A phenylalanine near the end of a helix sits at the centre of this site on the target, an IrrE N-terminal-like domain-containing protein from Microbacterium. The binder is a 63-residue minibinder.

Target sequence: MKELLALAARLEVSVHVAHLPEPFRGFYDHGRRRVVYDFSLTPIERACVLAHELGHAFYGHQGRDDPDAEAAADAFAAAVLVDPVLFAELESIGLDDEAIADELGVSIKLLRVFADNHLARVRGVTYTRPRLGRGHYQHAVRWAS

Starting binder: MNVSSEEFAGMTFEERVKAIGQAPAEVGQELMRDVGDSMTREERKAVQQAMLRKFVASLAAMQ

Co-folded model of the target and the binder:
């Protein structure tokens, strides 16, 4: 959460909390350069919603109902929320996608977006290496921004 | 990098991706606003991915 607020500041976007009517969980207002997210979101939901809306800010999206803009915002959220080193470590010890998402504190949807984009890149790039024979991850890696 | 819309329109696909990916974020957003409708869907995706990759790398460099 702290890193996402720092990211918002870097993008010159204000972040606000409000009670939003269902089914709204958050939005980005390009005219005011602000993100608003629903007060009742869980910590994981808040991180995912905020990162997604910051993706709209990053790309300068103004309209809605654009599947390509939504996909770009999801790709942004996945890239900023998922540590590729930690993902690779969890995958190498045999966790499935759902267990990895729980461990990383992200939605299964965004984890799968990350995995799809990461696998496409790995075909032409260096894959991160392992870890130890015991398979334990004991310390959080710094958030690679 | 100050690339006019006319110069940008004369670039190849790969040149456009590189130019926007190397530009400051506000310049890249401006170009996407000004000429994004003239780009193909695949070109827009490639440009967006280049912008994102540069941004994520810059976040890592801050640490």
């Amino acid at each position: 959460m702290k890193e996402l607020l720092a990211l918002a500041a870097r993008l010159e976007v204000s972040v606000h909390v409000a009670h939003l009517p269902e089914p709204f969980r958050g939005f980005y207002d390009h005219g005011r350069r602000r993100v608003v997210y629903d007060f009742s979101l869980t910590p994981i939901e808040r991180a995912c919603v905020l990162a997604h809306e910051l993706g709209h800010a990053f790309y300068g999206h103004q309209g809605r109902d654009d599947p390509d803009a939504e996909a770009a915002a999801d790709a942004f959220a996945a890239a900023v929320l998922v540590d590729p080193v930690l993902f690779a470590e969890l995958e190498s010890i045999g966790l499935d996608d759902e267990a990895i998402a729980d461990e990383l504190g992200v939605s299964i949807k965004l984890l799968r977006v990350f995995a799809d984009n990461h696998l496409a890149r790995v075909r032409g790039v260096t894959y991160t290496r392992p870890r130890l024979g015991r398979g334990h991850y004991q310390h959080a890696v710094r958030w690679a921004s | 990098m100050n690339v006019s819309s006319e110069e940008f329109a004369g670039m190849t696909f790969e040149e456009r991706v590189k130019a926007i990916g190397q530009a400051p974020a506000e310049v890249g957003q401006e170009l996407m606003r000004d000429v994004g409708d003239s780009m193909t869907r695949e070109e827009r995706k490639a440009v967006q991915q280049a912008m994102l990759r540069k941004f994520v790398a810059s976040l890592a460099a801050m640490q």

That phenylalanine is target F58, and binder Q29, M51 and F55 all lie against it. Apart from Q29 in helix 3, the binder's starting interface comes from helix 4. Structures and outcomes here are all computational: a prediction, not an assay, decides each verdict.

## Mutant 1

F55→N/A60→P/Q63→N in the binder is expected to lower affinity relative to the start. Binder F55 normally nestles among target L7, R10, L11, F58 and F76, while the other two positions make no lasting contact. The mutant cannot be placed reliably. A polar side chain in that greasy pocket could be responsible, as could a proline in helix 4.

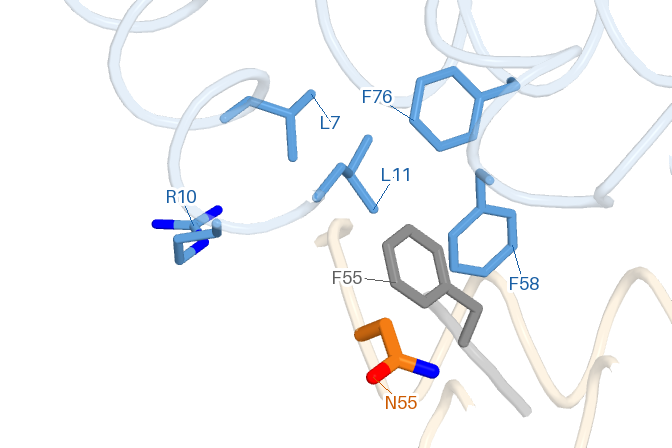
F55→N beside target L7, R10, L11, F58 and F76, with the old side chain gray, the new one orange and target residues blue. Throughout, dashed lines are the polar contacts of just the one model drawn; only those that persist from model to model count as bonds in the text.

## Mutant 2

Computed against the start, L52→A/L59→K/M62→Q is negative for binding. Binder L52 covers target F76 and A79, binder L59 meets target L7 and R10, and binder M62 leans on that same arginine. No dependable complex emerges, plausibly because so much of helix 4's nonpolar face goes at once.

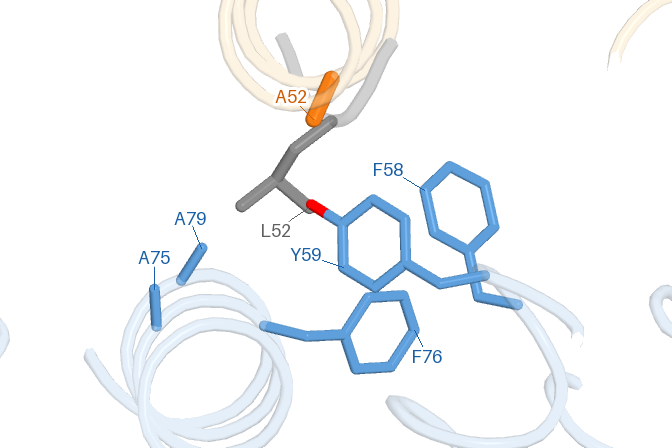
L52→A overlaid on the earlier pose, near target A75, F76 and A79.

## Mutant 3

If M51→I/F55→V/L59→F were made, binding would be expected to suffer. Binder M51 originally rests on target F58 and Y59, a turn from binder F55. All the replacements are hydrophobic, yet the binding mode becomes uncertain, which suggests that shape matters as well as greasiness.

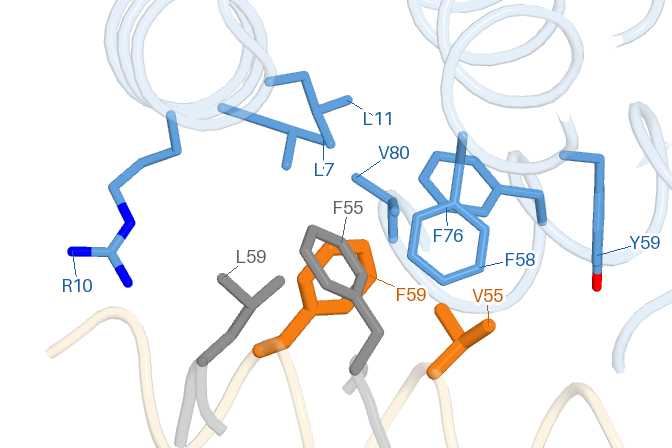
F55→V/L59→F among target L7, R10, L11, F58 and F76.

## Mutant 4

With Q29→L/F55→N/L59→M in place, predicted binding falls. Binder Q29 hydrogen-bonds to the backbone of target F58, which a leucine side chain cannot do, and binder position 55 again loses its ring. Either could hurt, and there is no trustworthy structure to consult.

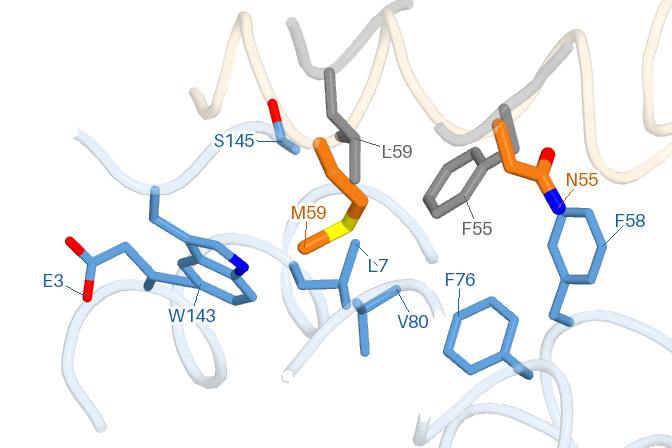
F55→N/L59→M overlaid on the earlier pose, near target L7, F58, F76 and V80.

## Mutant 5

The predicted effect of Q29→Y/Q48→V/A60→L is that binding gets weaker. In the start, binder Q48 lies against target Y59 and shares a backbone hydrogen bond with it. The mutant's placement is unresolved, but replacing both glutamines may disturb the fit around target F58 and Y59.

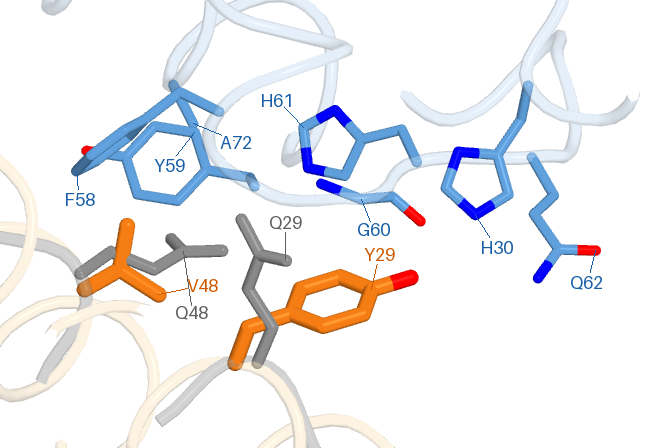
Q29→Y/Q48→V overlaid on the earlier pose, near target F58, Y59, G60 and H61.

## Mutant 6

R41→Y/V56→Q/S58→A is expected to reduce affinity. Tyrosine cannot keep binder R41's salt bridge to target D68, nor alanine binder S58's hydrogen bond to target R10. Binder V56, which grazes target A79, also turns polar. Without a reliable pose, all three remain suspects.

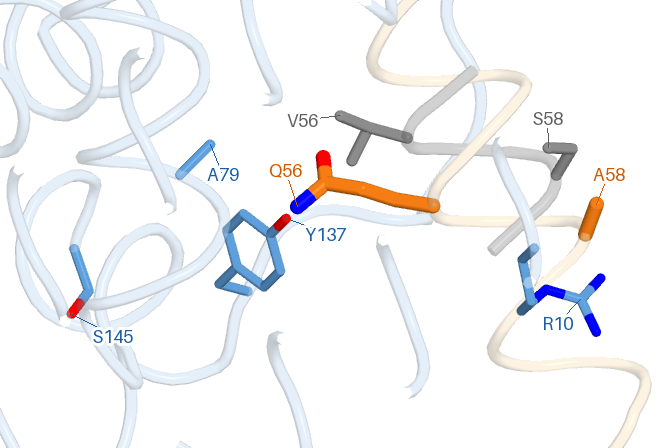
V56→Q/S58→A with target R10 and A79.

## Mutant 7

Computed against the start, Q29→R/V56→M/M62→D is positive for binding. Binder R29 keeps the hydrogen bond to target F58's backbone and now lies along target Y59. The longer binder M56 reaches target A79 and V80, and binder D62 replaces simple packing on target R10 with a salt bridge. Each looks useful, though none is tested alone. All three carry forward in the best design so far.

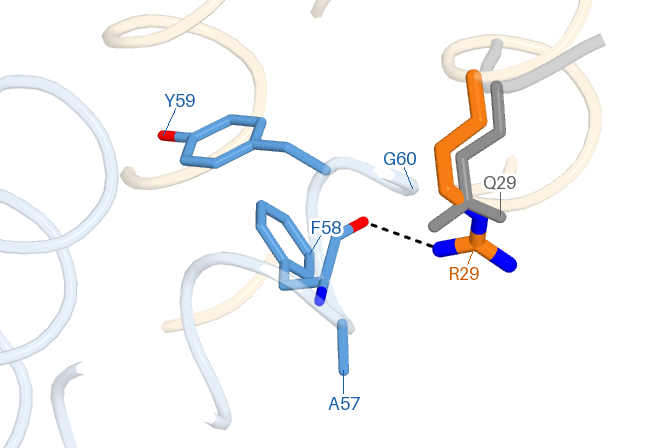
Q29→R beside target A57, F58, Y59 and G60.

## Mutant 8

If R41→Y/F55→V/M56→F were made, predicted binding would be severely compromised. This removes the charge facing target D68, shrinks the side chain between target F58 and F76, and swaps a flexible methionine for a rigid ring at target A79 and V80. No convincing arrangement results.

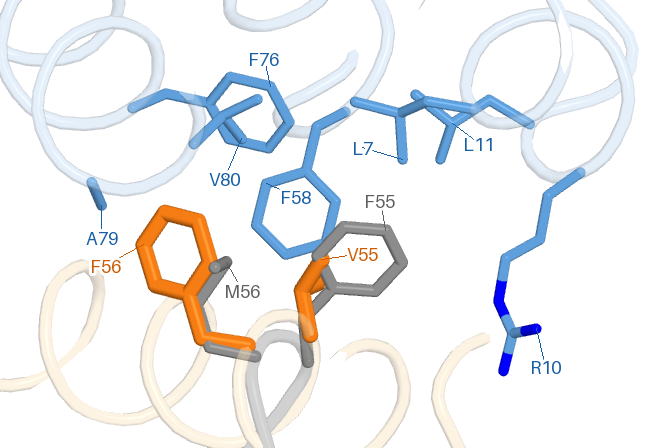
F55→V/M56→F overlaid on the earlier pose, near target F58, F76, A79 and V80.

## Mutant 9

With Q48→I/L52→A in place, predicted binding falls sharply. The original residues contact target Y59, F76 and A79, and the new contacts cannot be assigned. Alanine is probably too short to replace leucine, and beta-branched isoleucine may fit poorly beside target Y59.

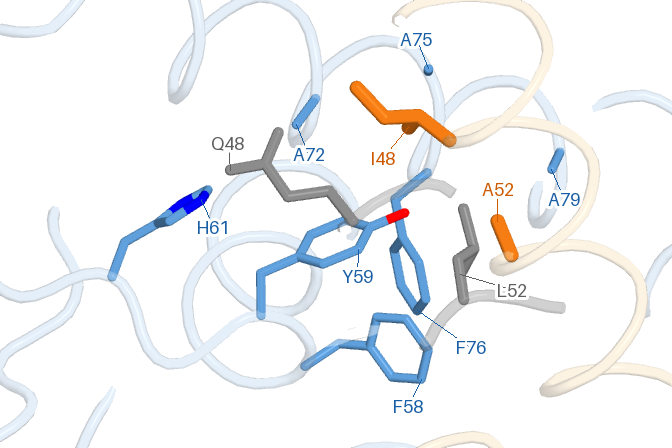
Q48→I/L52→A with target Y59, H61, F76 and A79.

## Mutant 10

R41→K/R44→F/F55→L is predicted to weaken binding. Both binder arginines pair with target D68 in the best design so far, and only one of those charges survives. Leucine may also underfill binder F55's pocket, although the model is too uncertain to show it.

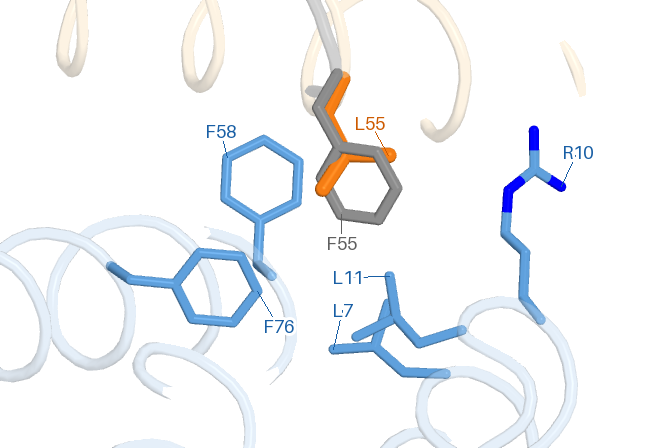
F55→L overlaid on the earlier pose, among target L7, R10, L11, F58 and F76.

## Mutant 11

D37→P/Q48→P/M51→R is expected to lower affinity greatly. Prolines enter helices 3 and 4, and a charge replaces the methionine lying on target F58 and Y59. The binder finds no settled position, perhaps reflecting both helix distortion and lost nonpolar contact.

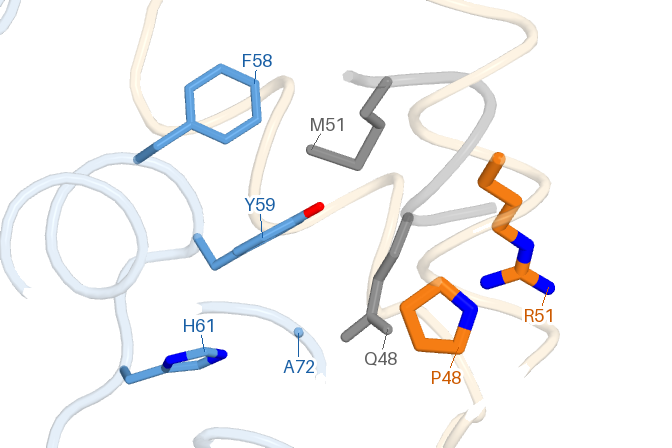
Q48→P/M51→R with target F58, Y59, H61 and A72.

## Mutant 12

Computed against the best design so far, M51→V/S58→Q is about flat for binding. Binder V51 keeps target F58 but loses target Y59, and binder Q58 gives up a marginal touch on target R10. Binder R29 switches its packing from target Y59 to F58, and binder L59 leaves target L7. These changes seem tolerable, but neither mutation is kept.

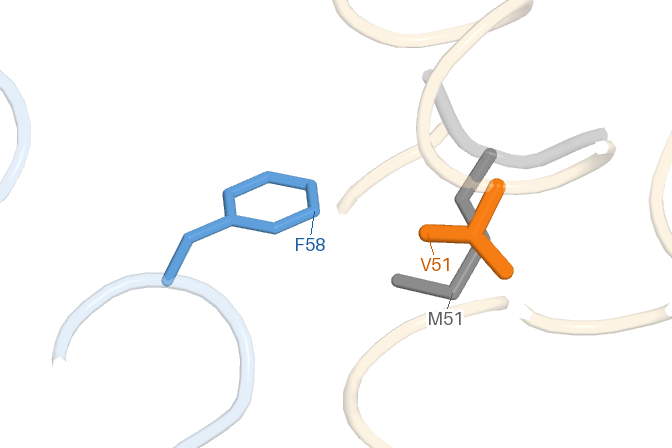
M51→V beside target F58, with the old binder overlaid on the new pose.

## Mutant 13

If Q22→R/Q48→Y/A61→L were made, binding would be expected to suffer badly. Of these binder residues, only Q48 has a steady partner, target Y59, so suspicion falls on the new tyrosine. Still, the mutant has no credible pose, and the other mutations could act through the binder's fold.

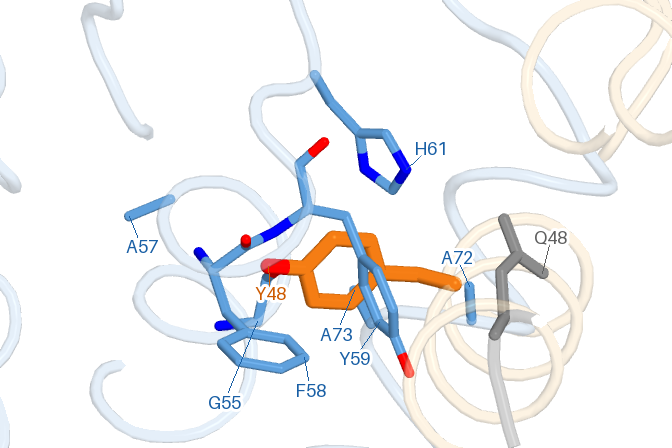
Q48→Y overlaid on the earlier pose, near target F58, Y59, H61 and A72.

## Mutant 14

With R29→K/R53→V in place, modelled binding falls. Binder K29 still touches target Y59, but loses the hydrogen bond to target F58's backbone and brings its charge near target R33. That apparently outweighs any relief from removing binder R53, which sits near the similarly charged target R121.

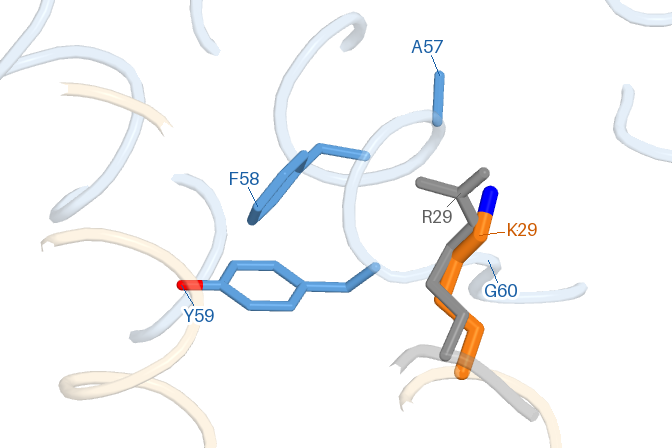
R29→K beside target A57, F58, Y59 and G60.

## Mutant 15

The predicted effect of Q48→W/S58→D is that binding gets much stronger. Where glutamine meets only target Y59, binder W48 spreads across target Y59, H61, D68, A69 and A72. Binder position 58 only skims target R10 before and after, so the broad indole is the likelier cause. Aromaticity alone may not suffice, given the tyrosine in mutant 13.

The binder also shifts: its R29 gains target F58 and G60 while nearing target R33, its R44 loses the salt bridge to target D68, and its L59 leaves target L7. Both mutations carry forward.

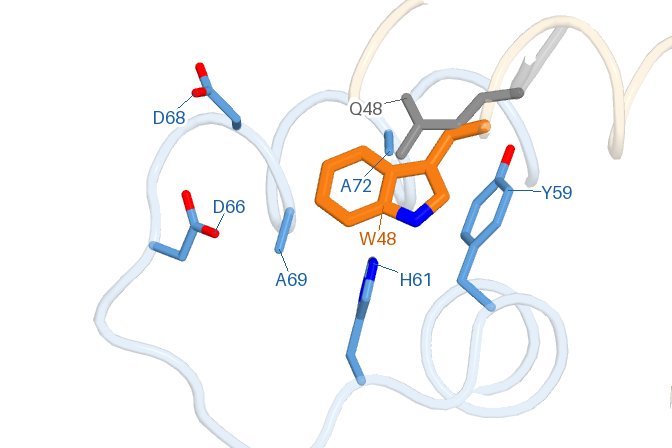
Q48→W against target Y59, H61, D68, A69 and A72.

## Mutant 16

M51→V/L52→I is expected to lower affinity. Binder V51 loses target Y59 and hardly reaches target F58, while binder I52 keeps target F76 but trades target A75 and A79 for F58. The pose moves, taking binder R29 off target Y59 and G60. New contacts, including a salt bridge from binder E26 to target R10, seem not to compensate. Mutant 12 tolerates M51→V, which points to the isoleucine, though the background differs.

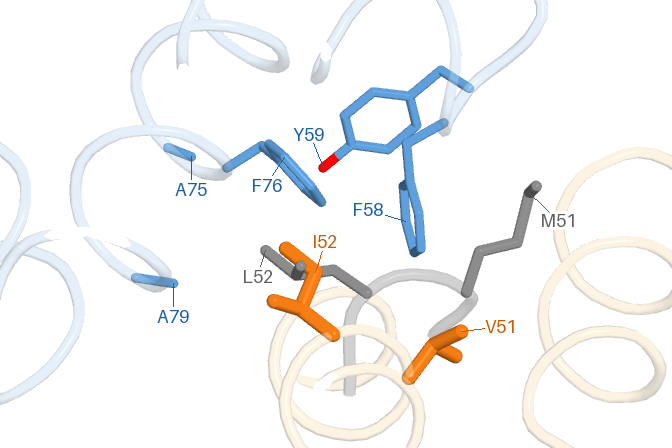
M51→V/L52→I with target F58, Y59, A75, F76 and A79.

## Mutant 17

Computed against the best design so far, K18→E/I20→A/E30→R is positive for binding. These positions in helices 2 and 3 have no consistent target partner before or after. Binder L59 regains target L7, but the contacts do not really explain the gain. All three mutations are kept.

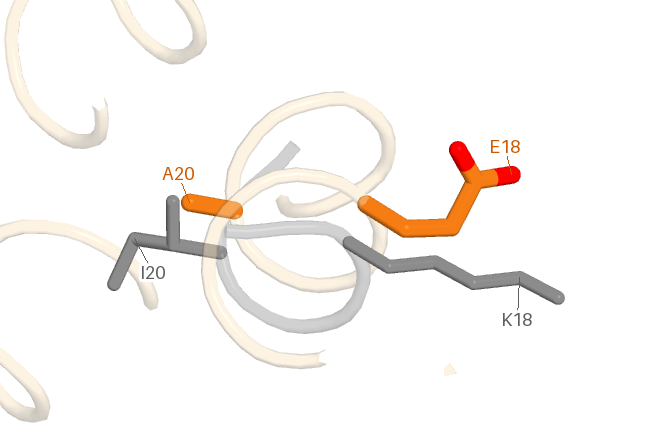
K18→E/I20→A, with no target residue close enough to draw.

## Mutant 18

If R29→T/W48→L/D58→Y were made, modelled binding would be heavily compromised. Threonine likely lacks the reach to follow arginine along target F58, Y59 and G60, and leucine offers much less surface than tryptophan. Tyrosine also adds bulk near target R10. These are inferences from the old contacts, since the new complex is poorly defined.

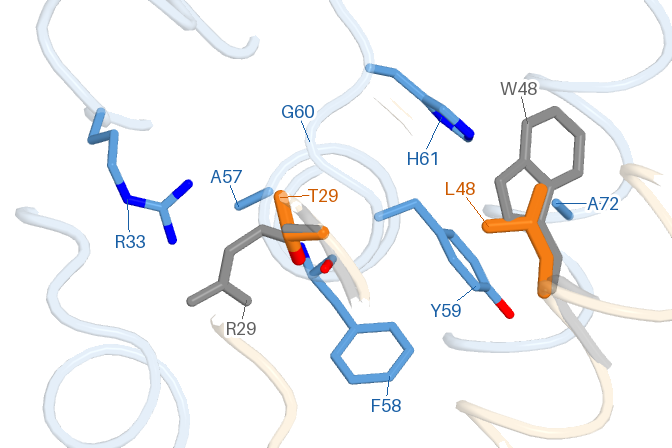
R29→T/W48→L overlaid on the earlier pose, near target F58, Y59, G60, H61 and A72.

## What the target wants

The best design overall is mutant 17, predicted to bind far better than the start and with a confidently modelled interface. It carries K18→E/I20→A/Q29→R/E30→R/Q48→W/V56→M/S58→D/M62→D.

Final binder: MNVSSEEFAGMTFEERVEAAGQAPAEVGRRLMRDVGDSMTREERKAVWQAMLRKFMADLAADQ

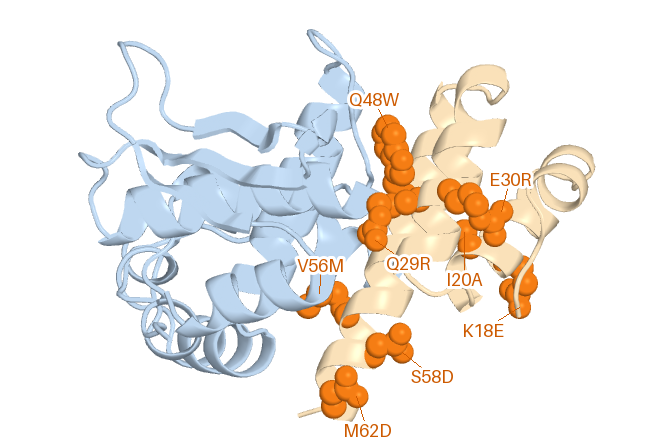
The whole final complex, with the target pale blue, the binder pale orange and side chains that differ from the start as orange spheres.

The predictions favor a hydrophobic stripe along binder helix 4. That means tryptophan at 48 against target Y59, H61 and A72, leucine at 52 on target A75, F76 and A79, and phenylalanine at 55 among target L7, L11, F58 and F76. Binder M56 and L59 extend the stripe, while binder position 51 seems to allow some variation in nonpolar size.

Around that stripe, they favor binder R29 at the backbone of target F58, with complementary charges at either end: binder R41 for target D68 and binder D62 for target R10.

They disfavor designs with smaller or polar residues at binder position 55, alanine or isoleucine at 52, lysine or threonine at 29, aliphatic residues or tyrosine at 48, or prolines in the interface helices. Every mutant combines mutations, so each single-position preference remains an inference.